Variants of a minibinder against a DUF2017 family protein

The binder covers a largely helical surface of its target, a DUF2017 family protein from Actinomycetota. Tyrosines, methionines and leucines line this surface, interspersed with arginines and glutamates, and several loops complete the site. All structures and effects reported here are computed rather than measured.

Target sequence: MGNHATRLMRRRRPSGPIEAIGDGTFLINLPEQDRLTLSGFVDQLEQLLQADTQDPRVRRLFPVAYHDDPDRDAEYQNYMHDELQQSRLNSIAMVREVLAHDEPLTEAQLHGFMMIINNLRLVLGTLLDVDESADTDDIDESDPLFGQAQLYGYLGWLLEWTVSAMTGE

Starting binder sequence: NKEKILEFAKDIYNKIIRIAKETYDEIMEKYGNSLSNARVLTFILRYTGKLIELLEVLLRRLAQ

The predicted pose of the binder on its target:
Amino acid sequence: MGNHATRLMRRRRPSGPIEAIGDGTFLINLPEQDRLTLSGFVDQLEQLLQADTQDPRVRRLFPVAYHDDPDRDAEYQNYMHDELQQSRLNSIAMVREVLAHDEPLTEAQLHGFMMIINNLRLVLGTLLDVDESADTDDIDESDPLFGQAQLYGYLGWLLEWTVSAMTGE
Amino acid sequence: NKEKILEFAKDIYNKIIRIAKETYDEIMEKYGNSLSNARVLTFILRYTGKLIELLEVLLRRLAQ
């Protein structure tokens, strides 16, 4: 007999927070509270990008292209910095719009969403001094960084579902 | 100035590939085949995502 009712109540395959519709578009299946929370963090990322590009948290978002050639890397930074930042600000504006509505996303919009979530994780990971192998579930509730650690885990979960949707898995 | 942009794009692409392979090897050493494909790609995205964004900007400029 077993726990038939329990197994039926345990979903075997939830649709998850990111759903491929099958016509090349996607849905963000997040509750309103989650959408508001993410919008707030997207606003914080926007403010950070616009405030001080020498901030160590922001500097991780601007990659070194030529580790062995500082002069060539400086040329690259001068050429590309403003354009990369503008591209990120454009993606932030798109993500804010997407979170405010329940309309399907194109693949390009989901890609921009994925990159902005990844950028939030990079910033938050610097604050938590973690790498991808670290499990934030072990952070004690009394730690002043507990809320940030829970957010880091949440963004990782969301990012994994987004990647899964984009790769068709 | 497209020649310079193309050279940057090639350099960034090669860097992405190298980091992805290195990250994949580290994951296989630590976890073997215990992680889903999505989780492996998410680990790789953590270290390559900013370079992918840059490559996309460079490719858009080449298309203009």

The 64-residue binder meets the target with two helices. The first lays F8 against target Y66, Y76 and Y79. The second supplies most of the interface, running from target E160 and E169 past M115 to M80 and E83. Each variant is made from, and compared with, the working design, meaning the best design up to that point.

Relative to the starting design, the T42N variant is probably the weaker binder. T42, on the binder's second helix, rests against target L159, whereas the asparagine variant cannot be placed reliably on the target. A more polar side chain without threonine's methyl group may be a poor partner for that leucine. T42 stays.

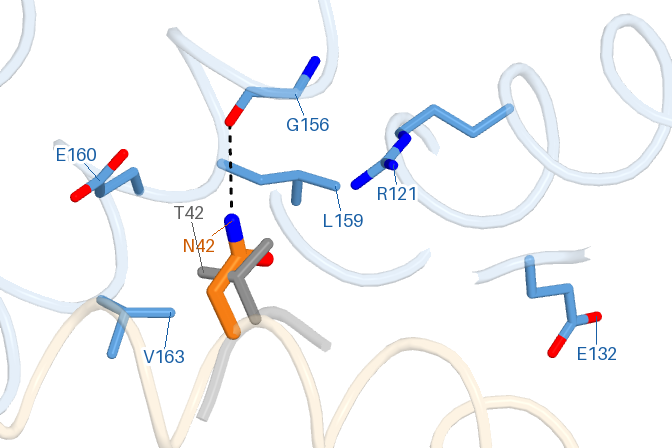
T42N, with the old side chain in gray, the new one in orange, and target R121, E132, G156, L159, E160 and V163 in blue. These views use one predicted model apiece and draw its polar contacts as dashes; the text goes by what most predictions agree on, which may be fewer bonds.

The I12Y variant is predicted to bind worse and is dropped. I12, on the binder's first helix, only grazes target A65, and tyrosine there leaves the binding geometry uncertain. The ring may be too large for the space, although so light a contact does not establish a cause.

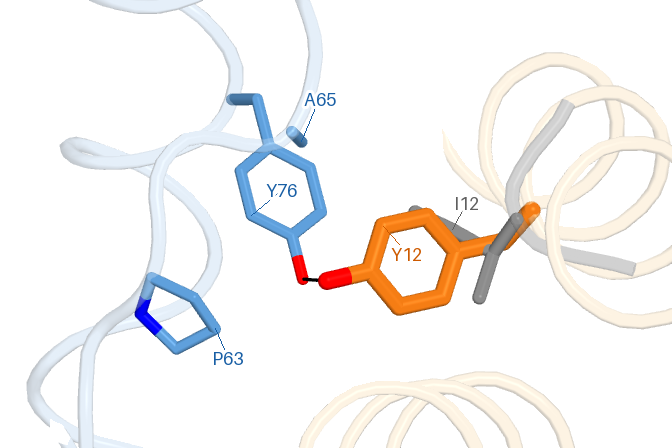
I12Y beside target P63, A65 and Y76.

Checked in silico, R46Y looks like a large upgrade. Binder R46, on the second helix, holds its positive charge close to that of target R121. Tyrosine instead lies against target R121, L122, D131, E132 and Y152 and hydrogen bonds to target R60 and Y152. Nearby, binder R39 gains a salt bridge to target E132, binder Y47 bonds to the backbone of that glutamate, and binder F43 reaches target S133. The gain plausibly combines relief of repulsion with a ring that fills the site while offering a hydroxyl to its polar groups. R46Y enters the working design.

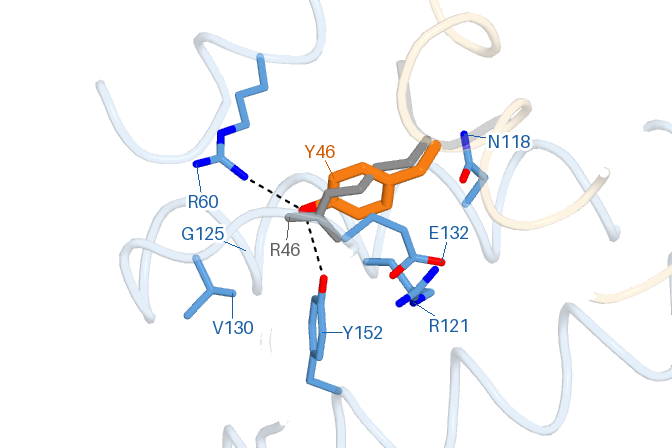
R46Y among target R60, N118, R121, G125, V130, E132 and Y152.

If the binder undergoes R39N, the complex is expected to form far less readily. R39, early in the second helix, pairs with target E132 and leans on target E160; with asparagine, no dependable arrangement of the complex emerges. A short, neutral side chain presumably lacks the reach and charge that suit this acidic patch. R39 is retained.

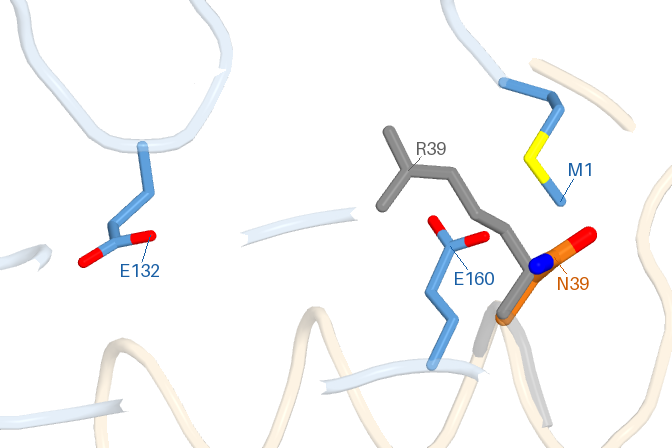
R39N with target M1, E132 and E160.

The binder with Y46D should bind far less avidly than the working design. Aspartate removes the ring that sits against target R121 and L122 and the hydroxyl that engages target R60 and Y152, and the variant has no well-defined placement. Although a negative charge might complement target R121, it would also lie near target D131 and E132. The site appears to prefer a neutral aromatic group to either charge, and Y46 stays.

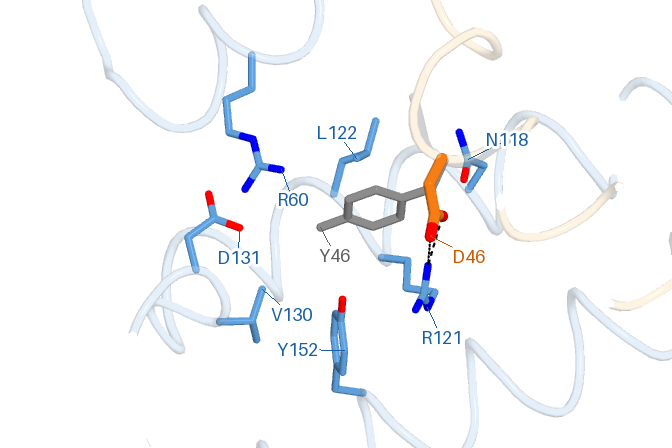
Y46D among target R60, N118, R121, L122, V130, D131 and Y152.

Compared with the working design, the R61M variant is probably an equally good binder. Binder R61, near the end of the second helix, touches target Y79 and forms a salt bridge with target E83. Methionine gives up the charge pair and lies against target M80 and E83. Either the new packing compensates or the salt bridge contributes little. The mutation is not adopted.

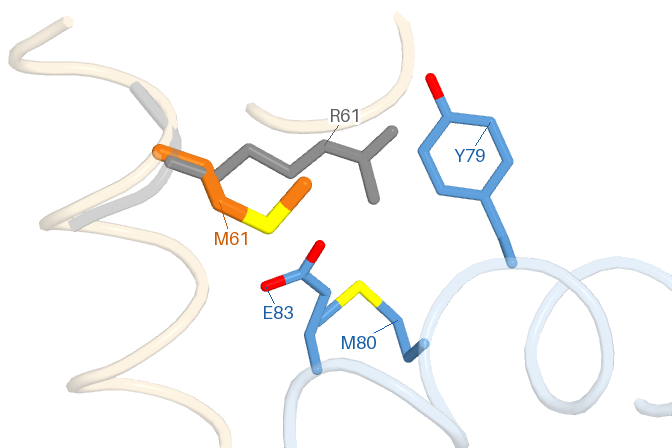
R61M beside target Y79, M80 and E83.

The I52S variant is dropped, with much worse predicted binding. Binder I52, in the middle of the second helix, packs against target M115, while serine makes no persistent contact with the target. The penalty suggests that nonpolar cover of this methionine matters, though serine may also destabilize the helix.

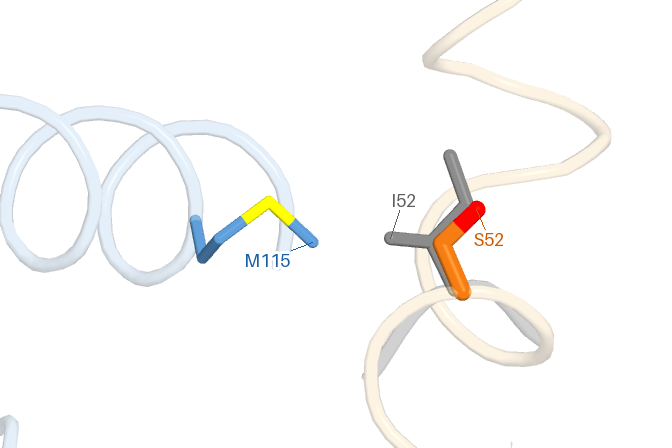
I52S next to target M115.

In the computed comparison, L45F looks like a downgrade. Binder L45 nestles against target M114, M115, N118 and L159. Phenylalanine keeps these neighbors but loses a backbone hydrogen bond to target N118. Binder E53 also loses its bond to target N119, and binder Y46 its packing with target Y152. New contacts elsewhere, including binder T42 with target E160, apparently do not offset the disturbance from the larger ring. Leucine remains.

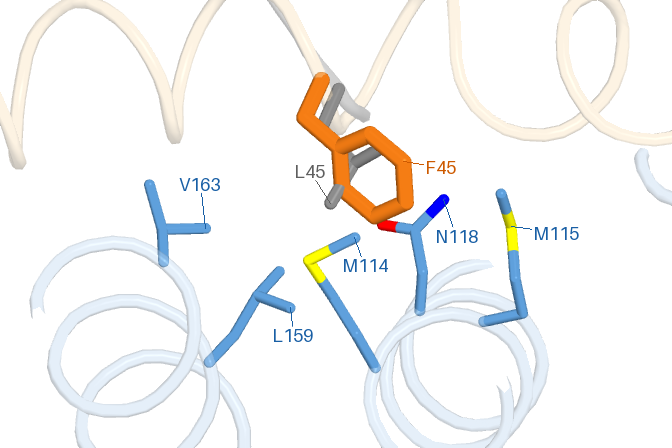
L45F among target M114, M115, N118, L159 and V163.

With F8Y, the complex is predicted to form about as readily as before. Binder F8 contacts target Y66, E75, Y76 and Y79, and tyrosine retains only Y76. The contacts do not explain why this narrowing carries no evident cost. The working design keeps F8.

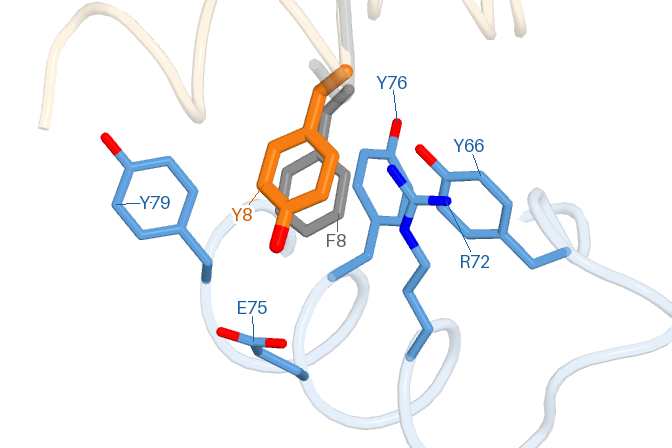
F8Y with target Y66, R72, E75, Y76 and Y79.

The binder carrying L51P is expected to bind less avidly than the working design. Binder L51 rests on P63 in a target loop, and proline holds no lasting contact there. Binder T42 and K50 pick up target E160 and L122, respectively, but the lost packing, perhaps together with proline's tendency to distort a helix, seems to weigh more. L51 stays.

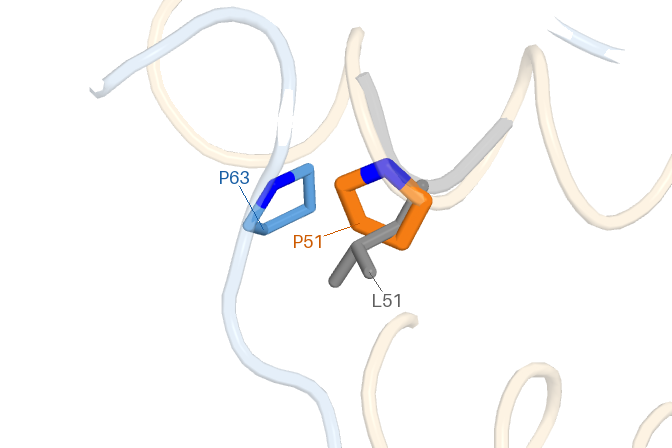
L51P next to target P63.

Against the working design, the L58F variant is predicted to be the stronger binder. Late in the second helix, L58 touches target M80, and phenylalanine extends this contact to target Y76. The broader aromatic face probably fits the methionine and tyrosine patch better. Binder N37 also gains packing with target E169, and binder K50 with target L61. L58F is carried forward alongside R46Y.

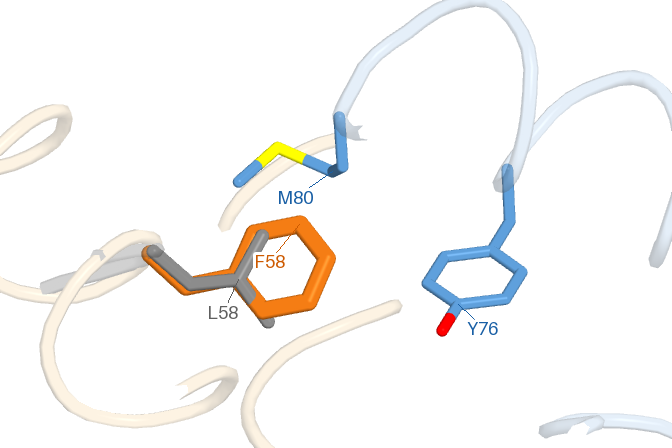
L58F beside target Y76 and M80.

The R39Q variant binds worse in the prediction and is set aside. Where arginine pairs with target E132 and lies along target E160, glutamine merely brushes E160. The binder shifts on the target, and its first helix loses the contact of F8 with target E75 and the salt bridge of D11 with target R72. As with asparagine, a neutral amide seems unable to anchor this end of the interface as arginine does.

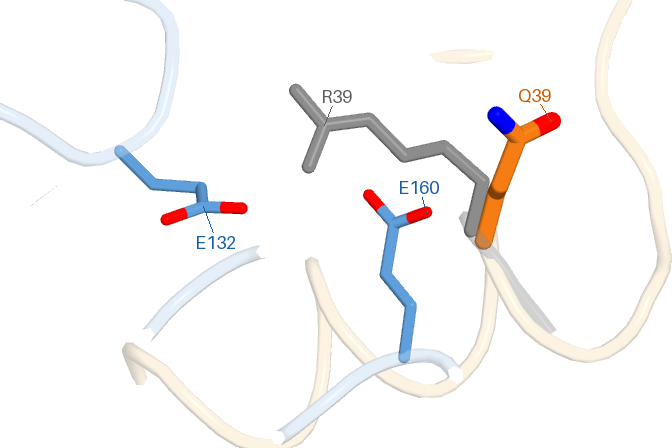
R39Q with target E132 and E160.

Evaluated computationally, R61V looks like neither a gain nor a loss. Valine still touches target E83 but cannot form the salt bridge that binder R61 makes with it. Together with the methionine variant, this suggests that the charge is dispensable here. The working design is unchanged.

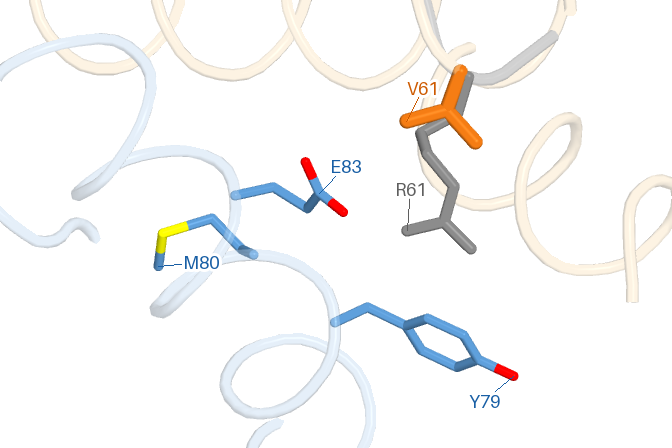
R61V beside target Y79, M80 and E83.

If L45F is made in the design that now contains F58, the complex is again predicted to form less readily. The ring keeps leucine's packing partners, but the backbone hydrogen bond to target N118 and the bond from binder E53 to target N119 disappear once more. Binder L41 trades target V163 for T167, binder A38 gains target E169, and binder K50 loses target L61. The recurring losses suggest a site sized for leucine, which is retained.

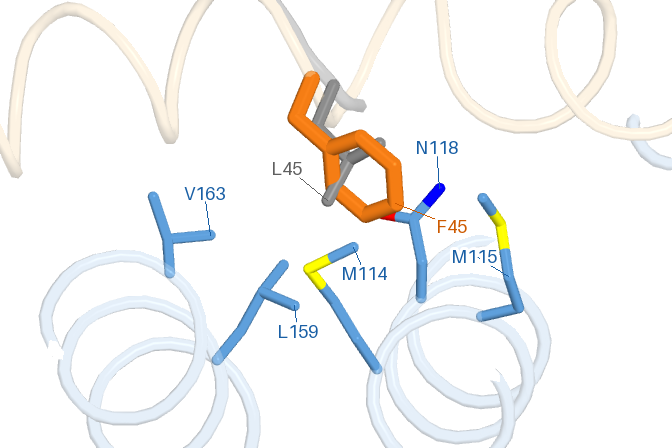
L45F with target M114, M115, N118, L159 and V163.

The binder with L54V is expected to bind far more avidly than the working design. Binder L54 sits against target Y76 and M80; valine keeps both and adds target P63. Binder I12 now reaches target Y76, binder F58 reaches target Y79, and binder R61 bonds to the backbone of that same Y79. In exchange, binder Y46 loses its bond to target R60, binder V57 its contact with target M80, and binder R61 its salt bridge. The shorter side chain may let both helices settle closer to the target's tyrosines. L54V joins the working design.

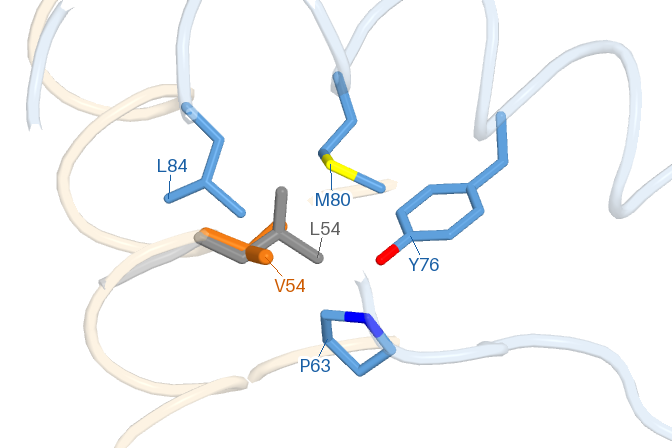
L54V among target P63, Y76, M80 and L84.

Relative to the working design, the E53W variant is probably the weaker binder. Binder E53 forms a salt bridge with target R88 and a hydrogen bond with target N119. Tryptophan loses both, although it spreads over target L84, R88, S91, M115, I116 and N119 and bonds to target S87. Binder L45 also parts from target M115, and binder K50 from the backbone of target R60. Matched polar partners appear to be worth more here than added surface, and E53 stays.

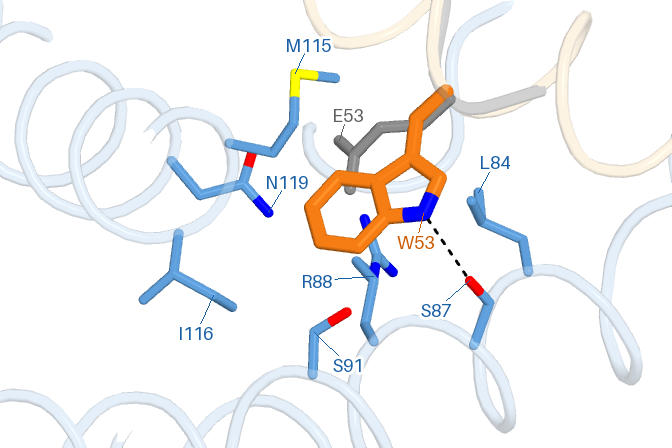
E53W among target L84, S87, R88, S91, M115, I116 and N119.

The K50P variant is kept, with better predicted binding. Binder K50 hydrogen bonds to the backbone of target R60 and touches target P63. Proline gives up that bond and fits against target L61, P63 and L122. Binder Y46 regains its bond to target R60, binder R61 regains its salt bridge, and binder T42 meets target E160, while binder V54 leaves target P63. Proline is usually costly within a helix, but a compact, uncharged ring may suit this nonpolar recess well enough to outweigh that cost.

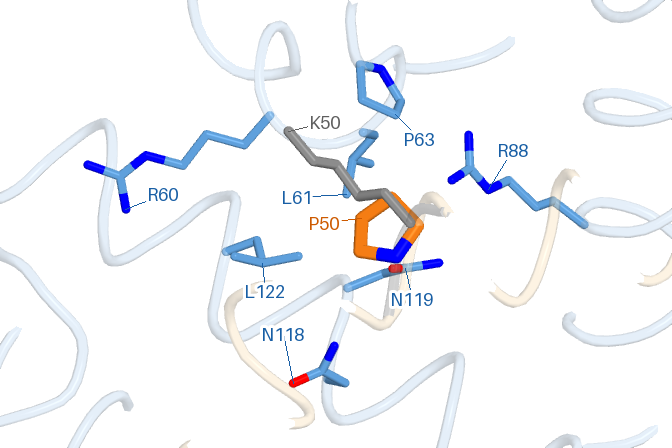
K50P among target R60, L61, P63, R88, N118, N119 and L122.

Checked in silico, V57M looks neutral. Binder V57 contacts target E83 and L84, and methionine adds target M80. The extra reach may be offset by the cost of ordering a flexible side chain. The mutation is not carried forward.

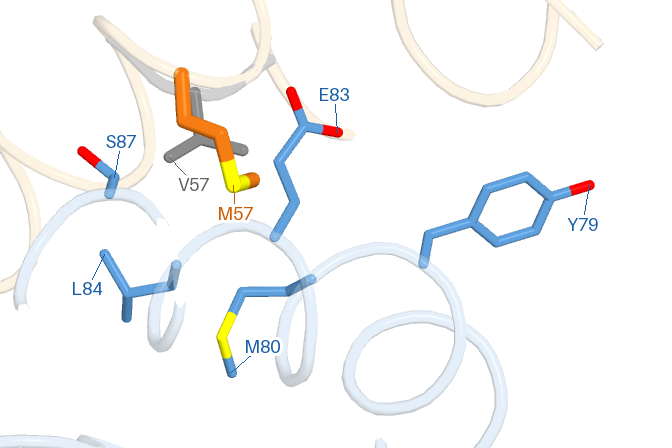
V57M with target Y79, M80, E83, L84 and S87.

If the binder undergoes Y47A, the complex is expected to form about as readily. Binder Y47 touches target E132 and bonds to its backbone; alanine keeps only the packing. Binder N37 and Y46 lose hydrogen bonds to target E169 and Y152, respectively, and binder R39 loses its salt bridge. Meanwhile, binder I27 meets target S133 and binder Y46 bonds to the backbone of target V130. The contacts around this target loop seem able to rearrange at little net cost. Y47 remains.

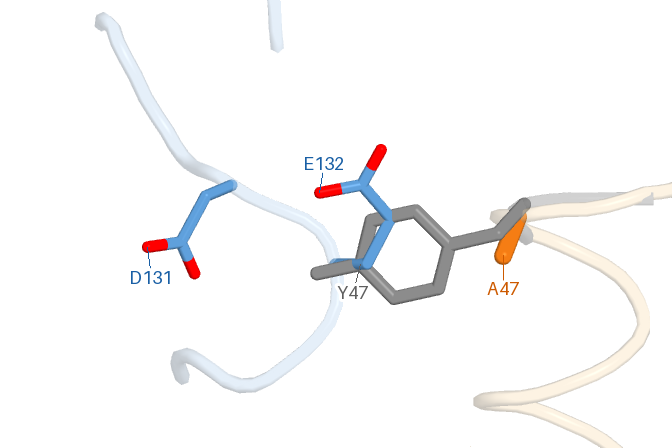
Y47A beside target D131 and E132.

The best design of the series carries R46Y, K50P, V54 in place of L54, and F58 in place of L58. Its interface is modelled with confidence, and it is predicted to bind far better than the starting design.

Final binder sequence: NKEKILEFAKDIYNKIIRIAKETYDEIMEKYGNSLSNARVLTFILYYTGPLIEVLEVFLRRLAQ

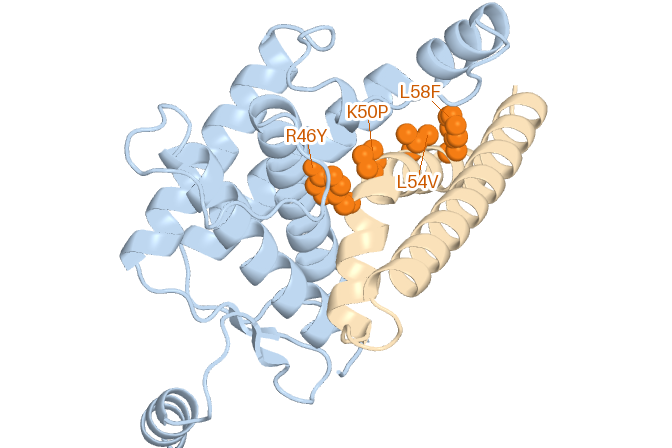
The whole final complex, with the target in pale blue, the binder in pale orange, and the side chains that differ from the start as orange spheres.

Against this target, the predictions favor an interface carried mainly by the binder's second helix. They favor tyrosine at position 46, between the target's arginines and its acidic loop; arginine at 39, by target E132 and E160; and glutamate at 53, facing target R88 and N119. Among the packing positions, fit appears to matter more than bulk: threonine at 42 by target L159, leucine at 45 and isoleucine at 52 over target M115, proline at 50 by target L61 and L122, and a small valine at 54 with a larger phenylalanine at 58 on target Y76 and M80. Binder positions 8, 47, 57 and 61 tolerate the substitutions examined. The predictions disfavor arginine or aspartate at 46, neutral amides at 39, more polar side chains at 42 and 52, large aromatic rings at 12, 45 and 53, and proline at 51.